# A nanobody on an Mrr-domain protein: reading the interface residue by residue

## The target and its site

The target is a restriction endonuclease type IV Mrr domain-containing protein from Nostocales, an order of cyanobacteria, and the sequence shown may be only one domain of it. Type IV restriction enzymes are known for cutting DNA that carries modified bases.

Target sequence: MMLVGQLRQYGFQAKTEVKFNGGYADIYTNWQGNTIIEIKKYLTRKTIYEAFGQLNLYSRGGDYKLVIAGFNPSDPNEQESSLRIASIVEQDGRVQVLFIDANSSY

The binder is a nanobody of 116 residues, numbered sequentially along the chain rather than by an antibody scheme.

Starting binder sequence: EVQLVESGGGLVQAGGSLRLSCAASGSTVSTNRVGWYRQAPGKQRVVVASIYSIGLIFYSNSVKGRFTISRDNAKNTVYLQMNSLKPEDTAVYYCWLKDPSGRQYWGQGTQVTVSS

Predicted starting complex, target first:
Amino acid sequence: MMLVGQLRQYGFQAKTEVKFNGGYADIYTNWQGNTIIEIKKYLTRKTIYEAFGQLNLYSRGGDYKLVIAGFNPSDPNEQESSLRIASIVEQDGRVQVLFIDANSSY
Amino acid sequence: EVQLVESGGGLVQAGGSLRLSCAASGSTVSTNRVGWYRQAPGKQRVVVASIYSIGLIFYSNSVKGRFTISRDNAKNTVYLQMNSLKPEDTAVYYCWLKDPSGRQYWGQGTQVTVSS
Repeated sequence: MMLVGQLRQYGFQAKTEVKFNGGYADIYTNWQGNTIIEIKKYLTRKTIYEAFGQLNLYSRGGDYKLVIAGFNPSDPNEQESSLRIASIVEQDGRVQVLFIDANSSY
Repeated sequence: EVQLVESGGGLVQAGGSLRLSCAASGSTVSTNRVGWYRQAPGKQRVVVASIYSIGLIFYSNSVKGRFTISRDNAKNTVYLQMNSLKPEDTAVYYCWLKDPSGRQYWGQGTQVTVSS
């Protein structure tokens, strides 16, 4: 909801629950090109791994940018772990991890 | 050619403030993810704050409430206002830009030293 609104406010198209290989992507958008976004409630080591796997399945056979989005974890140790994993997955040049703060989307 | 030039670093007492600036050329701050990383001696470079091209802002939990990132699209410049500085904020601060193709660009870094 919030991310779709932000994308549209900045002039991008955004579709939700779009069918791809292996399931439904949460968002498909023209932000930064053809982009598939997977949303988790919170970005943890586990949820980043899960989203990365999902996006790789969804994007097979196409040329997509991949976004893993979710809320910032409140526990500082959890955030430190998730930031470390995010930097690793972002070494894939197609991948970006978007940490959403509940108070920053306005 | 993308270039990022930091300024504003220096020596400051704990509790003090500094404002870092990063002038970008060869790319635009409004259409890219831009931000600040820092690297303390012997440690890995870690993200401090960033702004996504759609205006969303990220802060690491260690700086939230003390640091403020902003951008001036007309000046093609990114800022980091650092308040309530602590000795553990001592690091080289790097301006960073990631374009939509996934390429990352780094400034040369500016030293921030917080004395107790």

The site on the target combines helices, strands and loops. Leu3, Leu7, Leu83, Leu98, Phe99 and Ile100 offer nonpolar surface, Tyr10, Phe12 and Trp31 add aromatic rings, and Glu90, Asp101 and Lys65 bring charge. In the starting complex, most of the binder's contacts come from CDR2. Around them, the binder's Val47 packs against Leu83, its Asn61 bonds with Pro73 and Gln79, its Lys64 forms a salt bridge with Asp101, and its Pro100 rests on Gln32.

The structures and the outcomes below are all computed: each verdict is a structure prediction model's opinion of the interface, and nothing here has been measured in a laboratory.

## CDR2 over Leu83 and the Val97 strand

The first candidate is F58M. In the starting design, the binder's Phe58 packs against the target's Asn72, Leu83 and Phe99. Computed for F58M: far weaker binding to the target, so the starting design remains the current lead. The model offers no trustworthy placement for Met58, so its contacts can't be read. Methionine is nonpolar too, which suggests that the aromatic ring itself matters here.

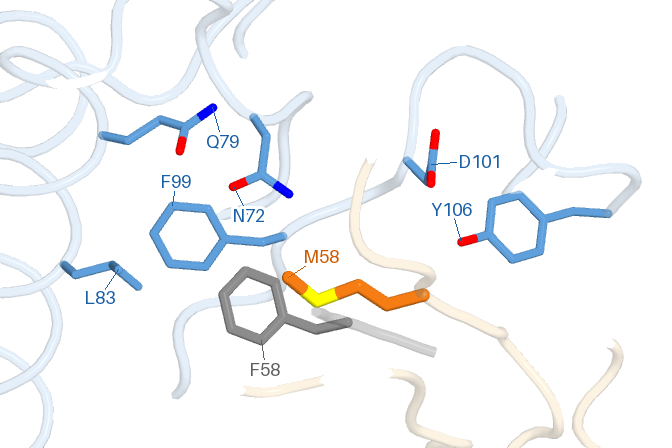
Close-up of F58M, with the old side chain in gray, the new one in orange and target residues including Asn72, Leu83 and Phe99 in blue. Here and below, any dashes link polar atoms that lie close in one sampled model; the text follows the consensus of the predictions, so the two can differ.

The next candidate, F58Y, keeps a ring at the same position and adds a hydroxyl group. The residue it replaces is again Phe58, with its contacts to Asn72, Leu83 and Phe99. Set against the current lead, the variant is predicted to be inferior by a wide margin, and the lead stands. Tyr58 has no reliable modelled position either. A likely reason is that the added polar group sits poorly among mostly nonpolar neighbors.

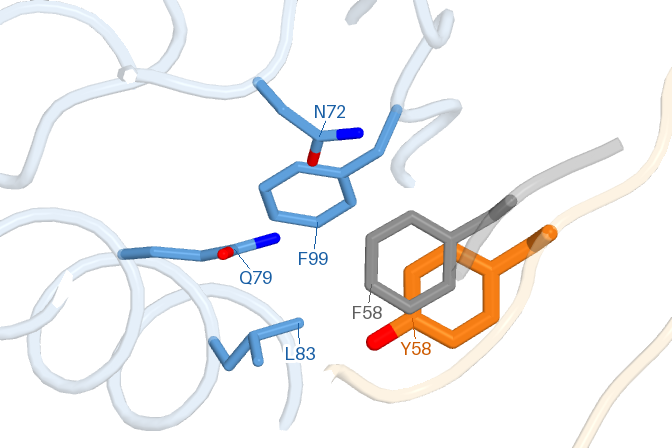
Close-up of F58Y, with the target's Asn72, Gln79, Leu83 and Phe99.

Y52F does the reverse, removing a hydroxyl. The binder's Tyr52 packs against Gln96 and Leu98, and its side chain hydrogen-bonds to the backbone of Val97 and Phe99. Per the model, binding after Y52F moves sharply downward relative to the current lead, which is kept. The pose of Phe52 is too uncertain to interpret, but phenylalanine has no polar group with which to make those hydrogen bonds, and that probably counts against it.

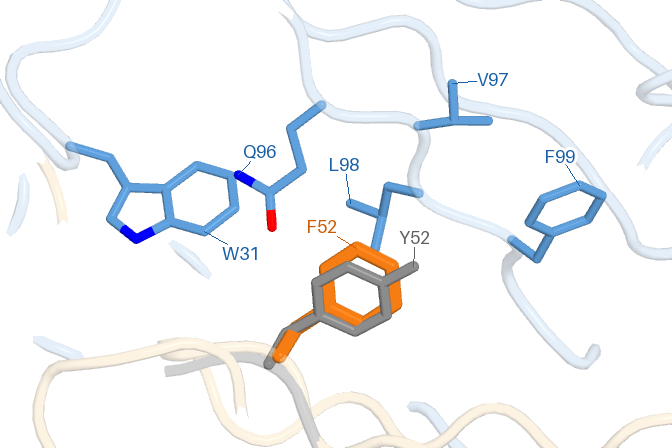
Close-up of Y52F, the variant laid onto the earlier design's pose, with the target's Gln96, Val97, Leu98 and Phe99.

## CDR3 beside Lys65

S101D moves to CDR3. The binder's Ser101 makes only marginal contact with the target's Lys65 and Gly93. If S101D is engineered into this binder, the target is predicted to find it a tighter partner, and the change is carried forward into a new lead. Asp101 now forms a salt bridge with Lys65. Opposite charges attract, so an acidic side chain is a plausible match for this lysine.

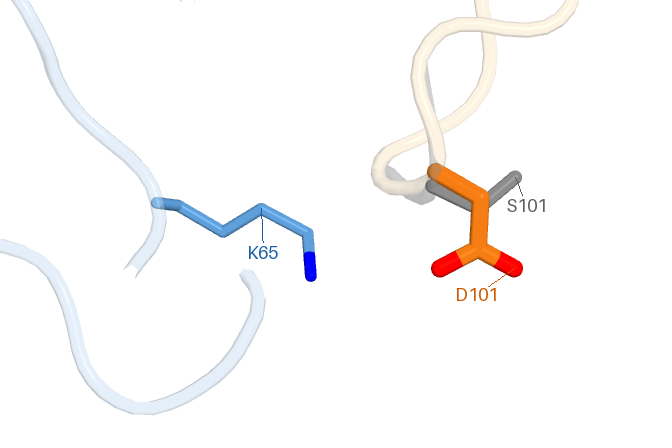
Close-up of S101D, with the target's Lys65.

## CDR2 along the Leu3 to Trp31 surface

G55F starts from a residue with no side chain: the binder's Gly55 comes only lightly against Gln6 and Tyr10. Computed for G55F: much weaker binding to the target, and the current lead is unchanged. No dependable pose emerges for Phe55. The inference is one of size, since a large ring may not fit where glycine does.

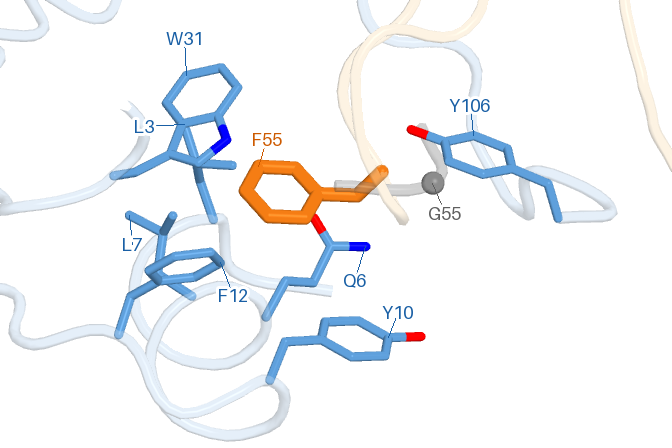
Close-up of G55F, with target residues including Gln6, Leu7, Tyr10 and Trp31.

L56Y exchanges one large side chain for another. The binder's Leu56 packs against the target's Gln6 and Leu98. Set against the current lead, the L56Y variant is predicted to be far superior, and it becomes the new lead. Tyr56 keeps both contacts and adds Leu3 and Ile100, while the neighboring Ile54 gives up its packing on Gln6. The larger aromatic side chain probably covers more of this nonpolar surface.

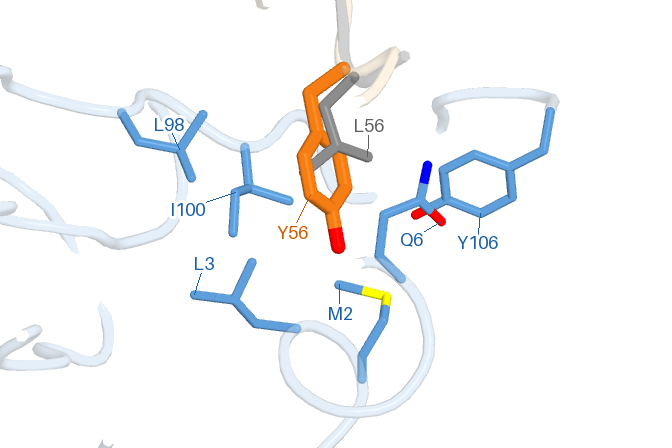
Close-up of L56Y, with target residues including Leu3, Gln6, Leu98 and Ile100.

S53V tests the contact with Trp31, to which the binder's Ser53 hydrogen-bonds. Per the model, binding after S53V moves downward from the current lead, so serine is retained. Val53 packs against Trp31 instead. Valine's side chain cannot hydrogen-bond, and losing that bond may be part of the cost.

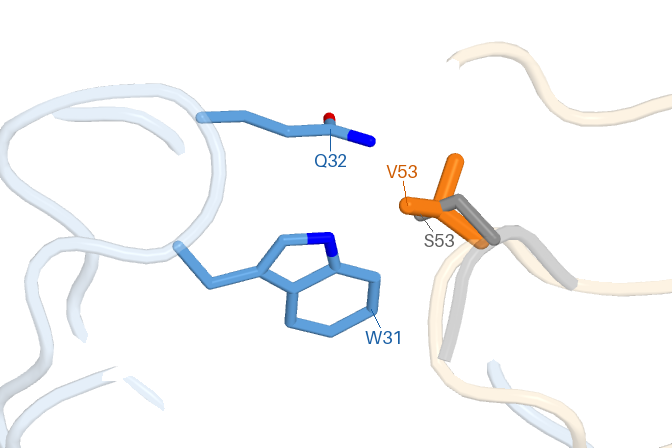
Close-up of S53V, with the target's Trp31 and Gln32.

Y52W returns to Tyr52, which in the current lead packs against Gln96, Val97 and Leu98 and still hydrogen-bonds to the backbone of Val97 and Phe99. If Y52W is engineered into this binder, the target is expected to find it a much looser partner, and the lead holds. The model cannot settle where Trp52 goes. Tryptophan is aromatic but bulkier and lacks the hydroxyl, so tyrosine's particular combination of size and polarity seems to matter.

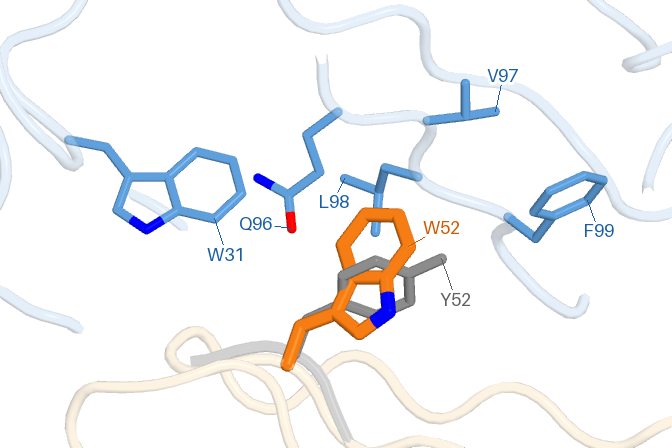
Close-up of Y52W, the variant laid onto the earlier design's pose, with the target's Gln96, Val97, Leu98 and Phe99.

I54V trims a side chain slightly. The binder's Ile54 packs against Leu7, Tyr10, Phe12 and Trp31, and its backbone hydrogen-bonds to Gln6. Computed for I54V: weaker binding to the target, so the change is dropped. Val54 keeps the backbone bond and the three aromatic neighbors but no longer reaches Leu7. The smaller side chain probably fills this nonpolar site less completely.

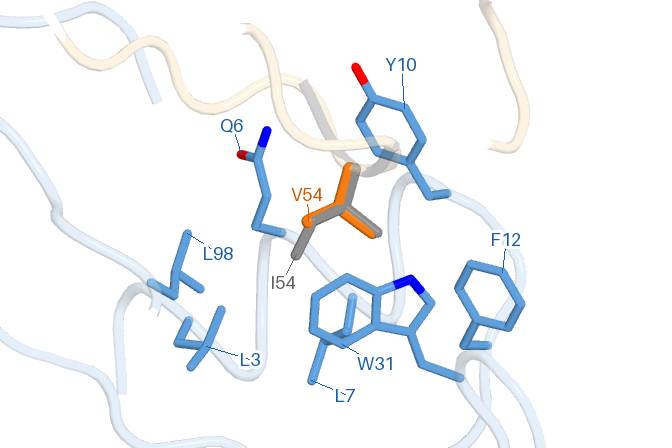
Close-up of I54V, with target residues including Gln6, Leu7, Tyr10, Phe12 and Trp31.

## CDR3 beside Glu90

K98R swaps one positive charge for another. In the current lead, the binder's Lys98 forms a salt bridge with the target's Glu90. Set against that lead, the K98R variant is predicted to be superior, and it takes over as the lead. Arg98 hydrogen-bonds to the backbone of Glu90 and Val95 and packs against Glu90. Arginine has more hydrogen-bonding groups than lysine, which may explain the gain even though the salt bridge is no longer seen.

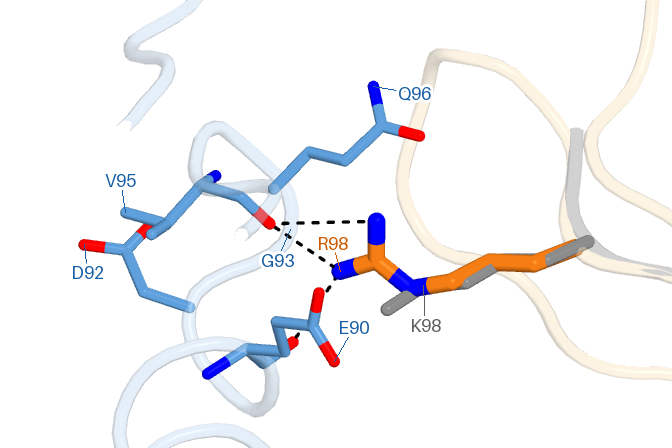
Close-up of K98R, with target residues including Glu90 and Val95.

## CDR2 again: charge and polarity

Y56R puts a positive charge where the binder's Tyr56 packs against Leu3, Gln6, Leu98 and Ile100. Per the model, binding after Y56R moves sharply downward relative to the current lead, and Tyr56 stays. Arg56 gains a hydrogen bond to Gln6 but loses Leu3. Nearby, Ile54 trades its packing on Tyr10 for a backbone hydrogen bond to it, and Phe58 loses Asn72 and Gln79. A charged side chain is probably a poor substitute for an aromatic one on this largely nonpolar surface.

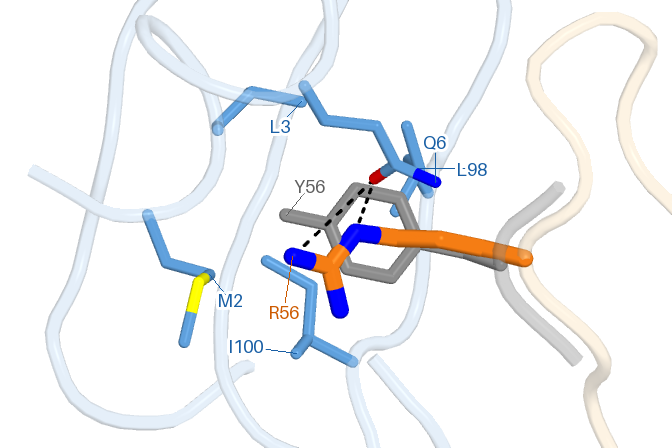
Close-up of Y56R, with target residues including Leu3, Gln6, Leu98 and Ile100.

I54T brings a hydroxyl to the position where Ile54 packs against Leu7, Tyr10, Phe12 and Trp31 and makes its backbone bond to Gln6. If I54T is engineered into this binder, the target is predicted to find it a far looser partner, so isoleucine remains. Thr54 has no pose worth interpreting. It is both smaller and more polar than isoleucine, a likely disadvantage among these neighbors.

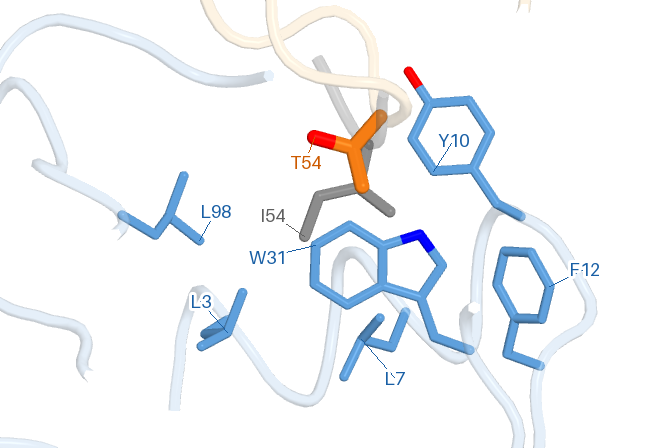
Close-up of I54T, with target residues including Leu7, Tyr10, Phe12 and Trp31.

Y52D replaces Tyr52, with its packing on Gln96, Val97 and Leu98 and its bonds to the Val97 and Phe99 backbone, by a short acidic residue. Computed for Y52D: far weaker binding to the target, leaving the lead intact. The model is unsure of Asp52's position. The loss of the ring is a reasonable suspect.

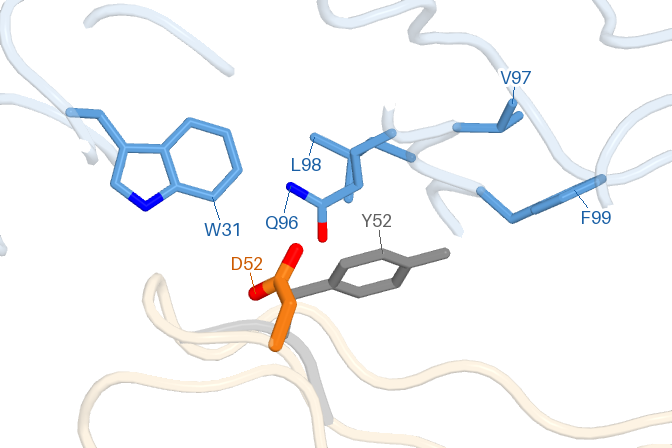
Close-up of Y52D, the variant laid onto the earlier design's pose, with the target's Gln96, Val97, Leu98 and Phe99.

Y52R tries a long, positively charged side chain in place of the same Tyr52 and its same contacts. Set against the current lead, the variant is predicted to be far inferior, and tyrosine is kept. Arg52 cannot be placed with confidence. Arginine can hydrogen-bond, but it too lacks the aromatic ring.

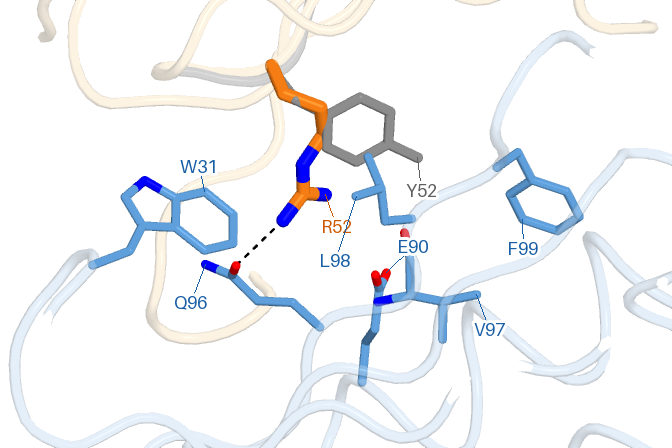
Close-up of Y52R, with target residues including Glu90, Gln96, Val97, Leu98 and Phe99.

## CDR1 at Glu90, and Ser53 at Trp31

R33L removes a charge from CDR1, where the binder's Arg33 forms a salt bridge with the target's Glu90. Per the model, binding after R33L moves steeply downward, and the current lead keeps its arginine. Leu33 has no well-defined pose, but an uncharged side chain cannot form a salt bridge, which probably accounts for much of the loss.

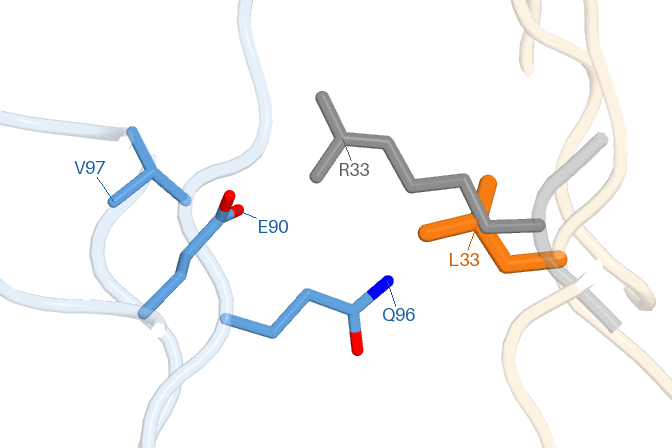
Close-up of R33L, with the target's Glu90, Gln96 and Val97.

S53N revisits Ser53 and its hydrogen bond to Trp31, this time with a larger polar side chain. If S53N is engineered into this binder, the target is predicted to find it a looser partner, so the change is not adopted. Asn53 still hydrogen-bonds to Trp31, so the contacts don't explain the result. Valine and asparagine are both larger than serine, and limited space is one possibility.

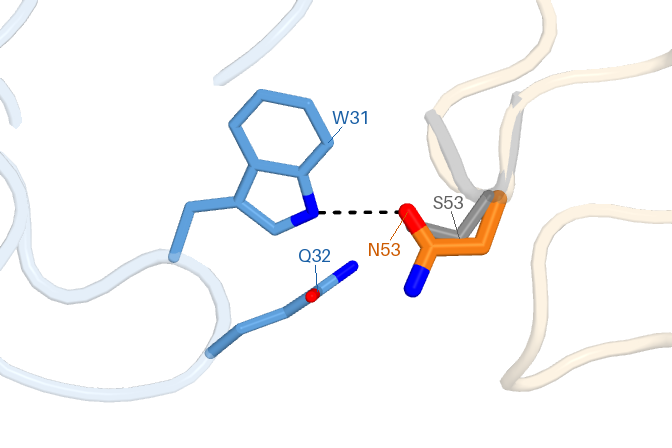
Close-up of S53N, with the target's Trp31 and Gln32.

## The assembled interface

The overall best design is the current lead, L56Y/K98R/S101D relative to the start. It is predicted to bind far more tightly than the starting design, and the model is confident of its interface.

Final binder sequence: EVQLVESGGGLVQAGGSLRLSCAASGSTVSTNRVGWYRQAPGKQRVVVASIYSIGYIFYSNSVKGRFTISRDNAKNTVYLQMNSLKPEDTAVYYCWLRDPDGRQYWGQGTQVTVSS

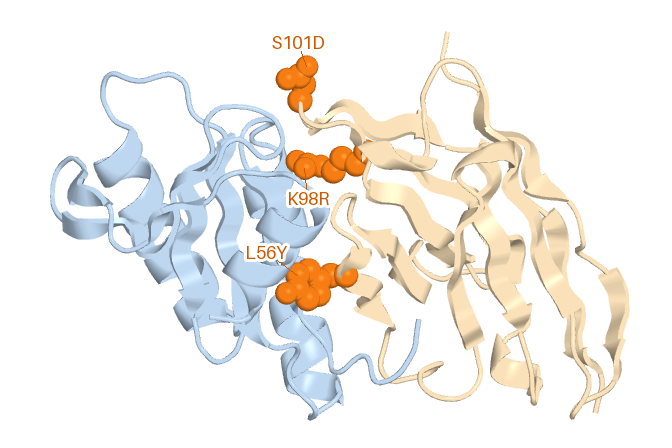
The whole final complex, target pale blue and binder pale orange, with the side chains that differ from the start shown as orange spheres.

## What this target wants from a binder

The predictions favor a CDR2 that sets mostly nonpolar and aromatic side chains against the target. Position 52 favors tyrosine: phenylalanine, tryptophan, aspartate and arginine all fare far worse. Position 58 favors phenylalanine over both methionine and tyrosine. Position 54 favors isoleucine, with valine a smaller loss than threonine. Position 56 favors tyrosine over leucine, and arginine there is strongly disfavored.

The small residues matter too. Glycine is preferred to phenylalanine at 55, and serine to valine or asparagine at 53, although the reason at 53 stays open.

Charge appears to help where the target supplies a partner. Arg33 and Arg98 both engage Glu90, and Asp101 pairs with Lys65, though position 101 rests on a single comparison. Each change was tried alone, so each verdict belongs to that change, while the reasons remain inferences. Val47, Asn61, Lys64 and Pro100 also make contacts, but no substitutions test them.

What the predictions advise against is losing the charge at 33, placing charge at 52 or 56, adding polarity at 54 or 58, and adding bulk at 55.